Minibinder substitutions against a Mycobacteriales Imm33-like domain

The starting design is a 63-residue minibinder that lays two helices across its target, an Imm33-like domain-containing protein from Mycobacteriales. All structures here are modelled, and each effect on binding is a computed judgement of the interface, not a measurement.

Target sequence: MWYQREVADSVGLAAELDFPRYDQYAMTCERFASADTVLMHRYAHEEDQSGWYIGYPGDDHDHDEAQLHHAYLYELAVAKPAIIGFLALPPDCSVLVGGGAPLVVRHREPLPVREGSLLATMFGDDQTP

Starting design: MSKQETPILRILLPAMQPFVAELKAMLARHEASGKVSKEQLRRLRADIAALQRKIDNAERMLS

The predicted pose of the binder on its target:
């Protein structure tokens, strides 16, 4: 998918694209649909699991089973299309989506957005130092 | 809708076409397999239709 490739290239990860299938599962939370900002994080994955958590950024990270459930990845993408570009990022990536330019982190380190890239074009006015 | 949203929409909107195509292909596979519930098929069809309407509306906004 060209969009996912261009987003990954924007943060220097084009060589590590890891395309999911939309009929794989992701983990989400009951607050996903109402959240203005969502956190995406990709765990190691196999078979019918995409490895993605996509949900509310707050206490949903502590994996309280009462608040977490599986959904098909396509269902989350239809509900919040802004996540689509990041879905091919490799394991151990995190993304904050919403409320401005996205923040991409891998191995706990923020990844800079490359000059002239797709993300720079879409959000450059928002994140220019 | 502000002027800041127009540049983002001009990039995001063409990106939505491959996503819609993937959903349609997935629907066809699930219909052929017979292993997916009628309710899930109905939801997927509704999601595709709603997404197509959003795309059509956004294209009009850019014209």
């Amino acid at each position: 998918m060209w969009y996912q490739r261009e987003v990954a290239d924007s943060v220097g990860l084009a060589a590590e694209l890891d395309f999911p299938r939309y009929d794989q599962y992701a983990m989400t939370c009951e607050r996903f649909a109402s959240a203005d900002t969502v956190l995406m994080h990709r765990y190691a994955h196999e078979e019918d699991q995409s490895g993605w958590y996509i949900g509310y950024p707050g206490d949903d990270h502590d994996h309280d089973e009462a608040q977490l459930h599986h959904a098909y990845l396509y269902e989350l993408a239809v509900a919040k299309p802004a996540i689509i570009g990041f879905l091919a990022l490799p394991p151990d990536c995190s993304v904050l989506v919403g409320g401005g330019a996205p923040l991409v982190v891998r191995h706990r380190e923020p990844l800079p957005v490359r000059e002239g890239s797709l993300l720079a074009t879409m959000f450059g006015d928002d994140q220019t130092p | 809708m502000s002027k800041q949203e127009t540049p983002i929409l001009r990039i995001l909107l063409p990106a939505m076409q491959p996503f819609v195509a993937e959903l349609k292909a997935m629907l066809a596979r699930h219909e052929a397999s017979g292993k997916v519930s009628k309710e899930q098929l109905r939801r997927l069809r509704a999601d595709i239709a709603a997404l197509q309407r959003k795309i059509d509306n956004a294209e009009r906004m850019l014209s």

Along the binder's first helix, Ile8 and Ile11 meet the target's stretch from Leu118 to Phe123, while Leu12 and Ala15 lie near its N-terminus. Binder Met16, Phe19, Glu22, Leu23 and Met26 cover a largely nonpolar surface that includes target Tyr22, Tyr74, Val78 and Ile84. From the second helix, Gln40, Arg43, Leu44 and Asp47 face target Tyr72, Glu75, Tyr74 and Val78, respectively. Each design below is compared with its parent, the best design up to that point.

With Phe19Val/Glu22Leu, predicted affinity falls sharply. In the parent, Phe19 sits among target Tyr22, Ala77, Val78 and Ile84, and Glu22 leans on that same tyrosine. The variant has no reliable placement on the target. Valine probably cannot fill the ring's space, though either substitution could be responsible.

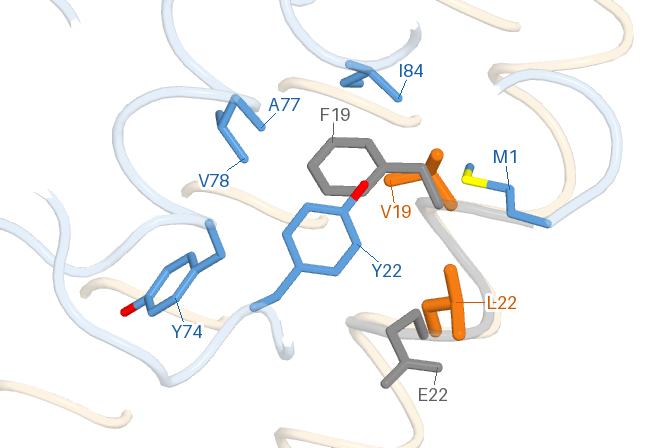
Phe19Val/Glu22Leu laid onto the parent's pose near target Tyr22, Ala77, Val78 and Ile84, with old side chains gray, new ones orange and target residues blue. Only one of the repeated predictions is pictured each time, with dashes for its possible hydrogen bonds; the text counts only contacts that most of the models share.

Arg43Tyr lowers predicted affinity. The parent's arginine forms a salt bridge with target Glu75, which a neutral tyrosine cannot reproduce. That loss may be why the binder no longer docks convincingly.

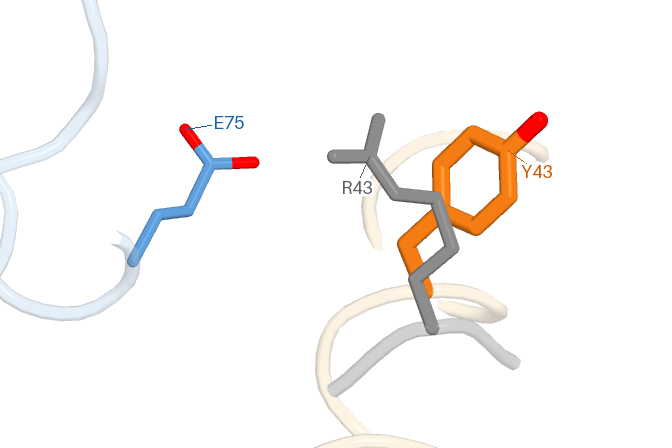
Arg43Tyr beside target Glu75.

Predicted affinity is much lower for Ala15Leu/Asp47Val. Ala15 fits against target Trp2 and Tyr3, and Asp47 touches target Val78; after the change, the binding mode is uncertain. Leucine may crowd the aromatic rings, and branched valine is less suited to a helix, but the two effects cannot be separated.

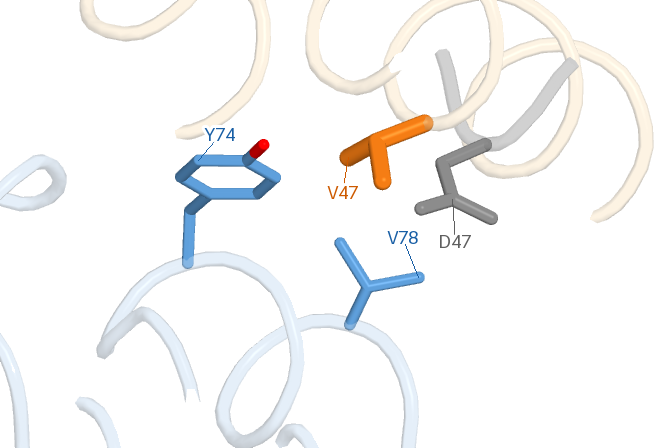
Asp47Val with target Tyr74 and Val78.

Arg43Phe brings a steep fall in predicted affinity. The modelled complex is again unreliable, with nothing at this position to pair with target Glu75. Both aromatic replacements lack the positive charge, and phenylalanine also lacks a hydrogen-bonding group, which may explain its larger penalty.

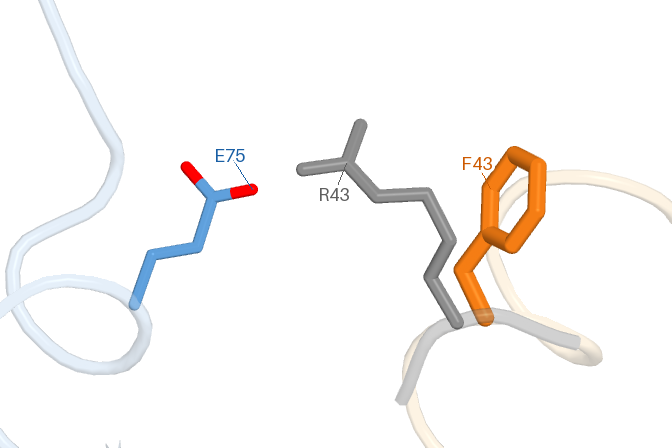
Arg43Phe beside target Glu75.

With Gln4Arg/Pro14Ala, predicted affinity rises. Position 4 has no consistent contact before or after. Ala14 rests against target Trp2, which the proline only grazed, and binder Leu12 gains contact with target Met122. Removing a proline restores a backbone hydrogen-bond donor and may let the helix sit better, although the substitutions are not tested separately here. This design becomes the parent.

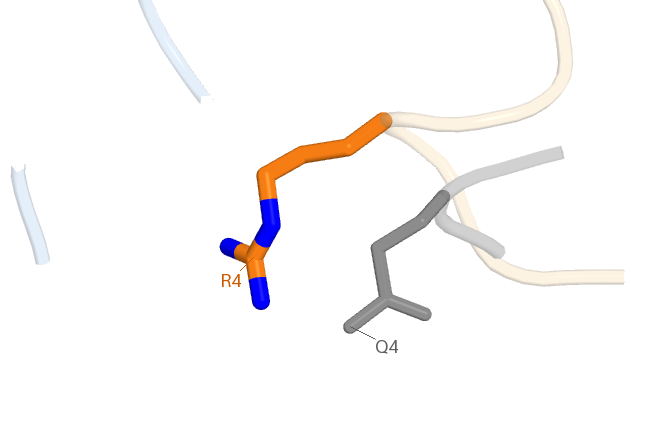
Gln4Arg, with the old binder laid onto the new pose and no target residue close enough to draw.

For Ile11Phe/Leu23Arg, predicted affinity is far lower. The parent's Ile11 contacts target Leu118 and Met122, and its Leu23 lies against target Tyr22 and Tyr74. The variant finds no dependable position. A bulky ring at the first site or a charge at the second could each disturb nonpolar packing.

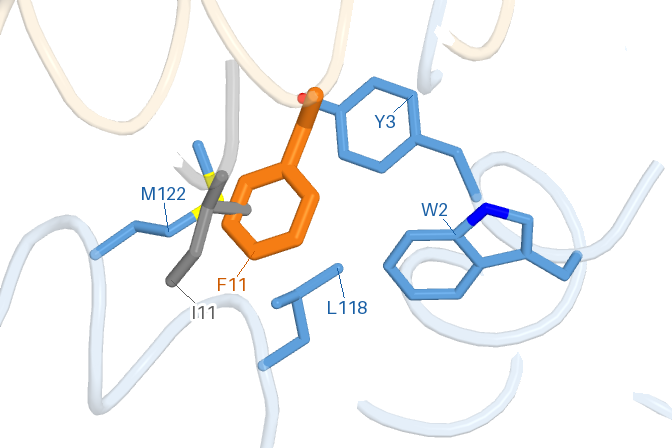
Ile11Phe among target Trp2, Tyr3, Leu118 and Met122.

Ala14Val makes predicted affinity fall sharply. Valine touches target Trp2 just as alanine does, so the contacts do not explain the result. One possibility is that valine, like the original proline, suits the helix less well than alanine.

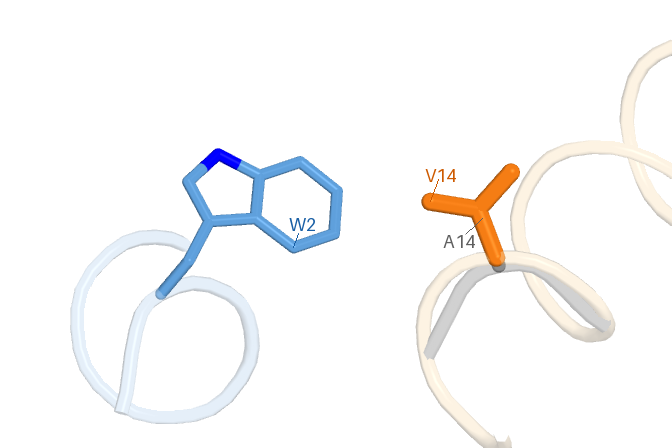
Ala14Val next to target Trp2.

Predicted affinity drops a long way with Met26Gln. The methionine spans target Tyr22, Asp23 and Tyr74, whereas the glutamine design cannot be placed with any certainty. The side chains are similar in length, which suggests that a polar amide is a poor replacement for a nonpolar tip against these rings.

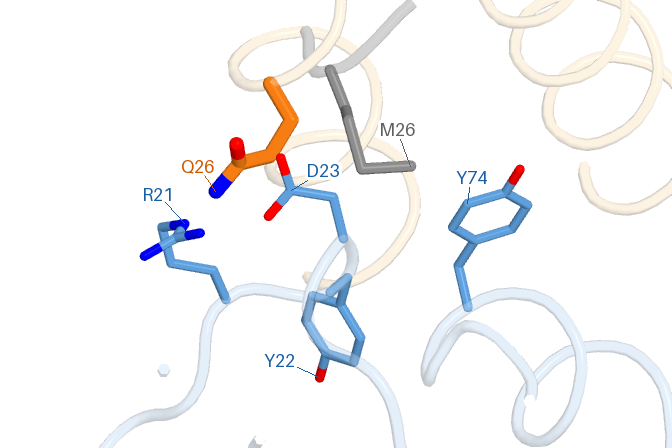
Met26Gln with target Arg21, Tyr22, Asp23 and Tyr74.

Leu44Gln gives higher predicted affinity. Glutamine keeps the leucine's contact with target Tyr74. Binder Asp47 leaves target Val78 and hydrogen-bonds to Tyr74, while binder Arg29 gains a salt bridge with target Asp23. The benefit may come from a small shift that aligns these polar partners. Gln44 is carried forward in the new parent.

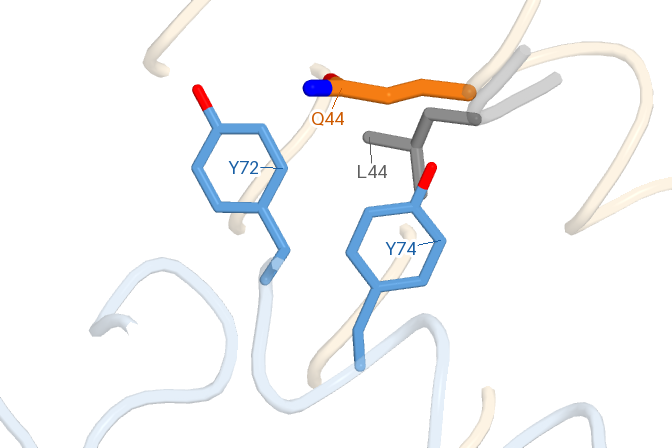
Leu44Gln beside target Tyr72 and Tyr74.

Pro18Ala/Ala50Glu leaves predicted affinity about the same. Pro18 brushes target Met1 and Trp2, and Ala18 brushes only Met1. Glu50 reaches target Val78, where alanine had no lasting contact. Binder Asp47 and Leu51 also gain Val78, but Phe19 trades it for Met1, and Leu12 and Met16 lose target Tyr3 and Ile84, respectively. Gains and losses appear to cancel, and the parent is kept.

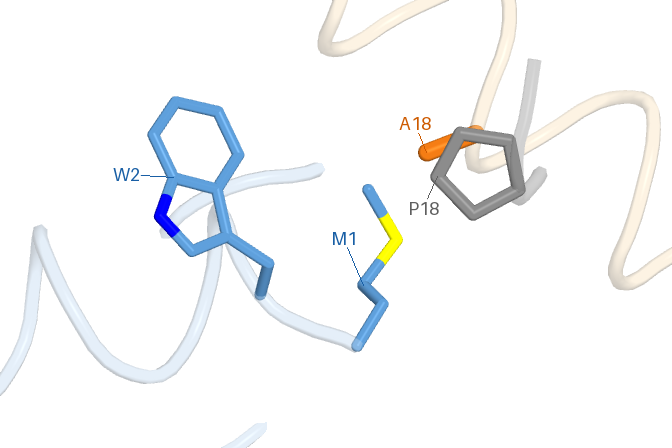
Pro18Ala near target Met1 and Trp2.

With Glu22Trp/Arg43Met, predicted affinity is much lower. The parent's Glu22 lies against target Tyr22 and its Arg43 pairs with target Glu75; the variant's placement is doubtful. Losing the positive charge fits the earlier results at position 43, though the large tryptophan may contribute too.

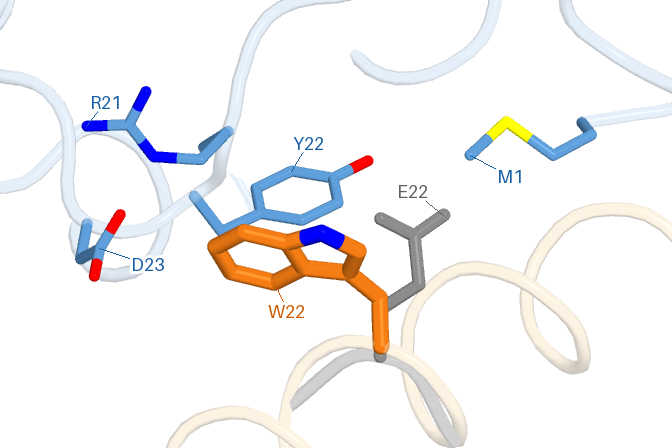
Glu22Trp laid onto the parent's pose near target Met1, Arg21, Tyr22 and Asp23.

Ala15Gly sends predicted affinity steeply down. Alanine's methyl group rests on target Tyr3, while glycine only skims target Met1, Trp2 and Tyr3. Among other shifts, binder Phe19 loses target Val78, Arg29 loses its salt bridge, and Gln40 swaps target Tyr72 for a hydrogen bond to Tyr74. The methyl probably helps seat the binder, and glycine may also loosen the helix.

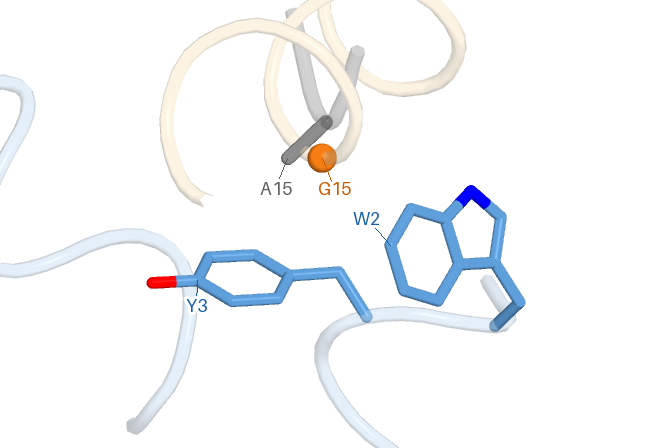
Ala15Gly beside target Trp2 and Tyr3.

Predicted affinity falls heavily for Met26Leu/His30Gln. In the parent, Met26 contacts target Tyr22, Asp23 and Tyr74, and His30 lies against Asp23 and hydrogen-bonds to it. No clear binding mode remains. Leucine stays nonpolar but is shorter and branched, so shape may matter at position 26, although the histidine's loss could equally be the cause.

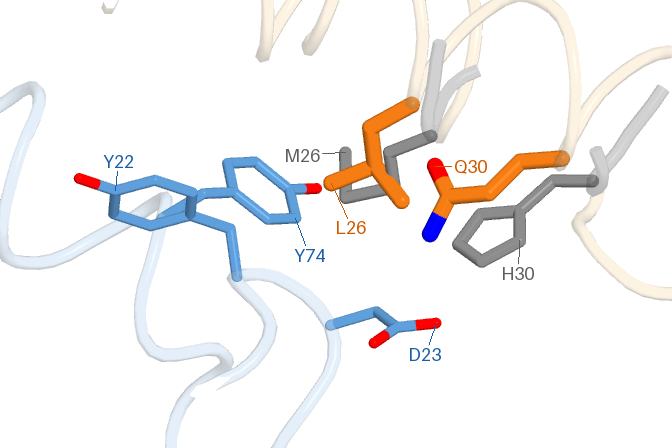
Met26Leu/His30Gln with target Tyr22, Asp23 and Tyr74.

Phe19Val/His30Gln has far lower predicted affinity. It replaces both the ring lying among target Tyr22, Ala77, Val78 and Ile84 and the histidine bonded to target Asp23, and the resulting complex is poorly defined. Each substitution has already appeared in another damaging pair, so both are suspect but neither is isolated.

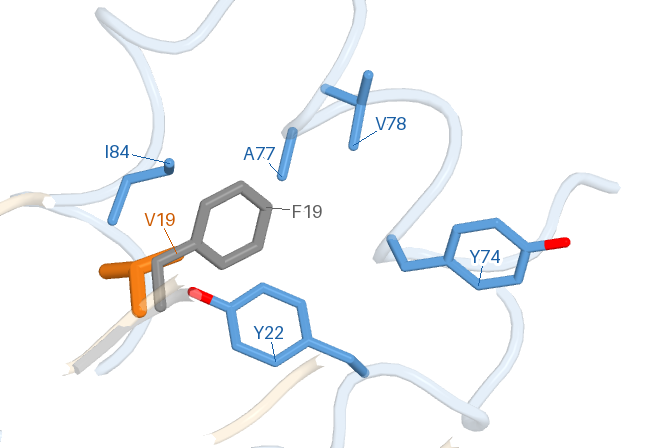
Phe19Val among target Tyr22, Tyr74, Ala77, Val78 and Ile84.

With Arg4Asn, predicted affinity is essentially unchanged. The arginine makes only glancing contact with target Thr121, Phe123 and Gly124, and asparagine makes none that persists. Arg4 thus seems to add little in this parent, which points toward Ala14 as the source of their earlier joint gain. The parent stays.

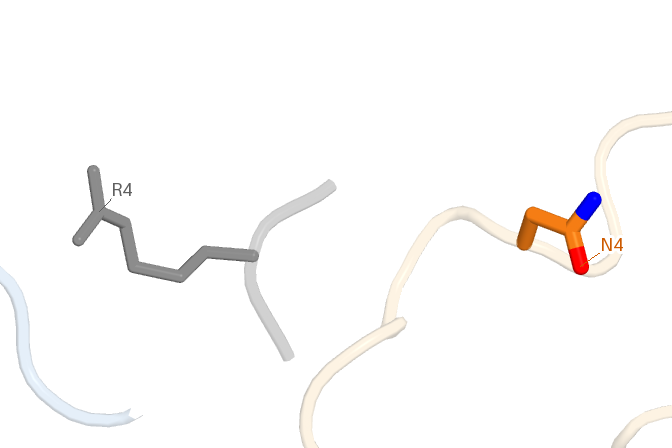
Arg4Asn, with the old binder laid onto the new pose and no target residue near enough to draw.

Arg4Gln/His30Arg lowers predicted affinity greatly. Arg4's light contacts around target Thr121 and His30's hydrogen bond to target Asp23 give way to an unreliable docking. Since position 4 tolerates asparagine, the histidine's replacement is the likelier cause. Arginine could pair with aspartate in principle, but may be too long for this spacing.

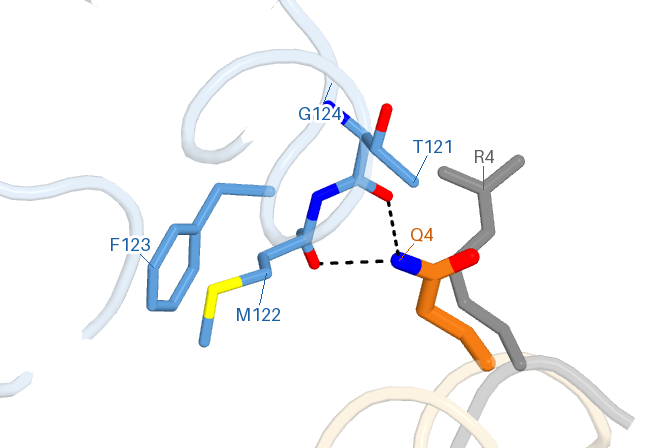
Arg4Gln near target Thr121, Met122, Phe123 and Gly124.

For Pro7Ile/Ile8Arg, predicted affinity rises. Ile7 lightly touches target Thr121, where proline had no regular contact. Arg8 keeps the isoleucine's contact with target Met122, hydrogen-bonds to that residue's backbone and reaches Phe123. Binder Arg4 gains target Met122, Leu51 gains Val78, and Leu12 moves from Tyr3 to Pro81. Arginine's nonpolar stem and polar tip plausibly suit this helix end, but removing the proline may help too. Both substitutions pass into the new parent.

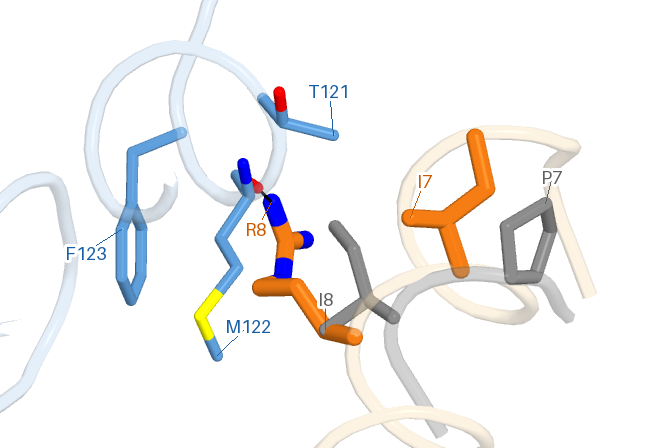
Pro7Ile/Ile8Arg with target Thr121, Met122 and Phe123.

On this parent, Ala15Gly gives lower predicted affinity. Firm contact with target Tyr3 becomes a faint touch on Trp2 and Tyr3. Binder Met16, Phe19 and Met26 lose target Ile84, Val78 and Tyr22, respectively. New hydrogen bonds from binder Lys54 to the backbone of target Val78 and Ala79 apparently do not make up for the lost packing.

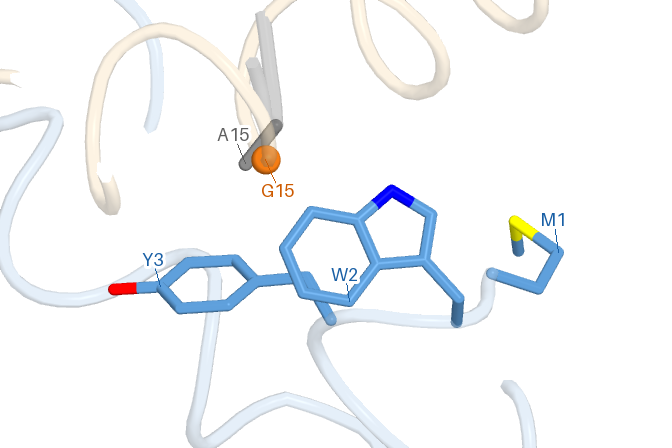
Ala15Gly near target Met1, Trp2 and Tyr3.

Predicted affinity also falls with Ala15Gly/Asn57Thr. Position 57 stays clear of the target, and Gly15 again only grazes target Trp2 and Tyr3. Binder Leu12, Phe19 and Glu22 gain contacts near the target's N-terminus, while those with target Pro81, Ile84 and Val78 from Leu12, Met16 and Phe19 disappear. Glycine alone gives a similar fall, so it probably accounts for this one.

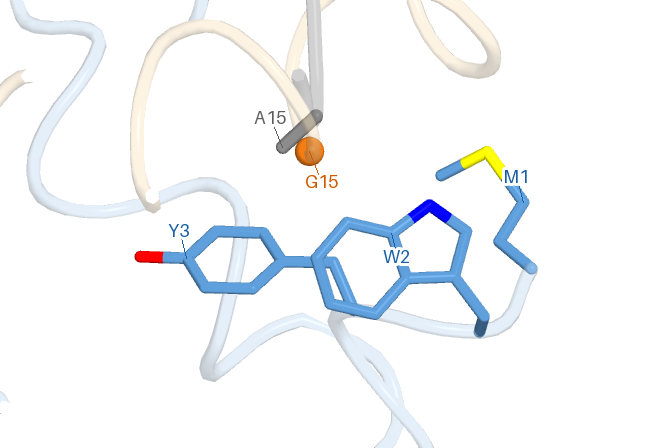
Ala15Gly in the double variant, with target Met1, Trp2 and Tyr3.

The best design overall is Gln4Arg/Pro7Ile/Ile8Arg/Pro14Ala/Leu44Gln. Its predicted affinity is much higher than the starting design's, and its interface is modelled with confidence. In that model, binder Arg4 also hydrogen-bonds to the backbone of target Thr121.

Final design: MSKRETIRLRILLAAMQPFVAELKAMLARHEASGKVSKEQLRRQRADIAALQRKIDNAERMLS

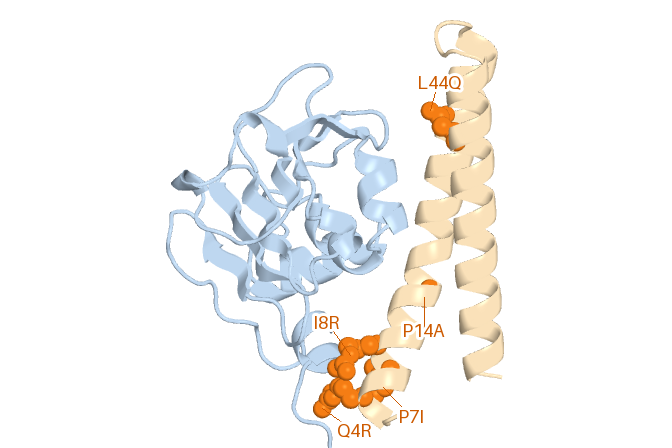
The whole final complex, with the target pale blue, the binder pale orange and side chains that differ from the start as orange spheres.

Against this target, the predictions favor a first helix with a closely fitted nonpolar face. Binder positions 14 and 15 do best as alanine against target Trp2 and Tyr3. Position 26 favors methionine beside target Tyr22 and Tyr74. Phe19, lying among target Tyr22, Ala77, Val78 and Ile84, appears worth keeping along with Ile11 and Leu23, although these are only changed in pairs.

Around that face, the predictions favor polar partners: Arg43 for target Glu75, His30 and Arg29 for target Asp23, and Gln44 with Asp47 at target Tyr74. Arg8, introduced with Ile7, offers a hydrogen bond to the backbone of target Met122. They disfavor neutral replacements for Arg43, valine at 14, glycine at 15 and glutamine at 26. On the weaker evidence of paired substitutions, shrinking Phe19, enlarging Ala15 and replacing His30 are also best avoided.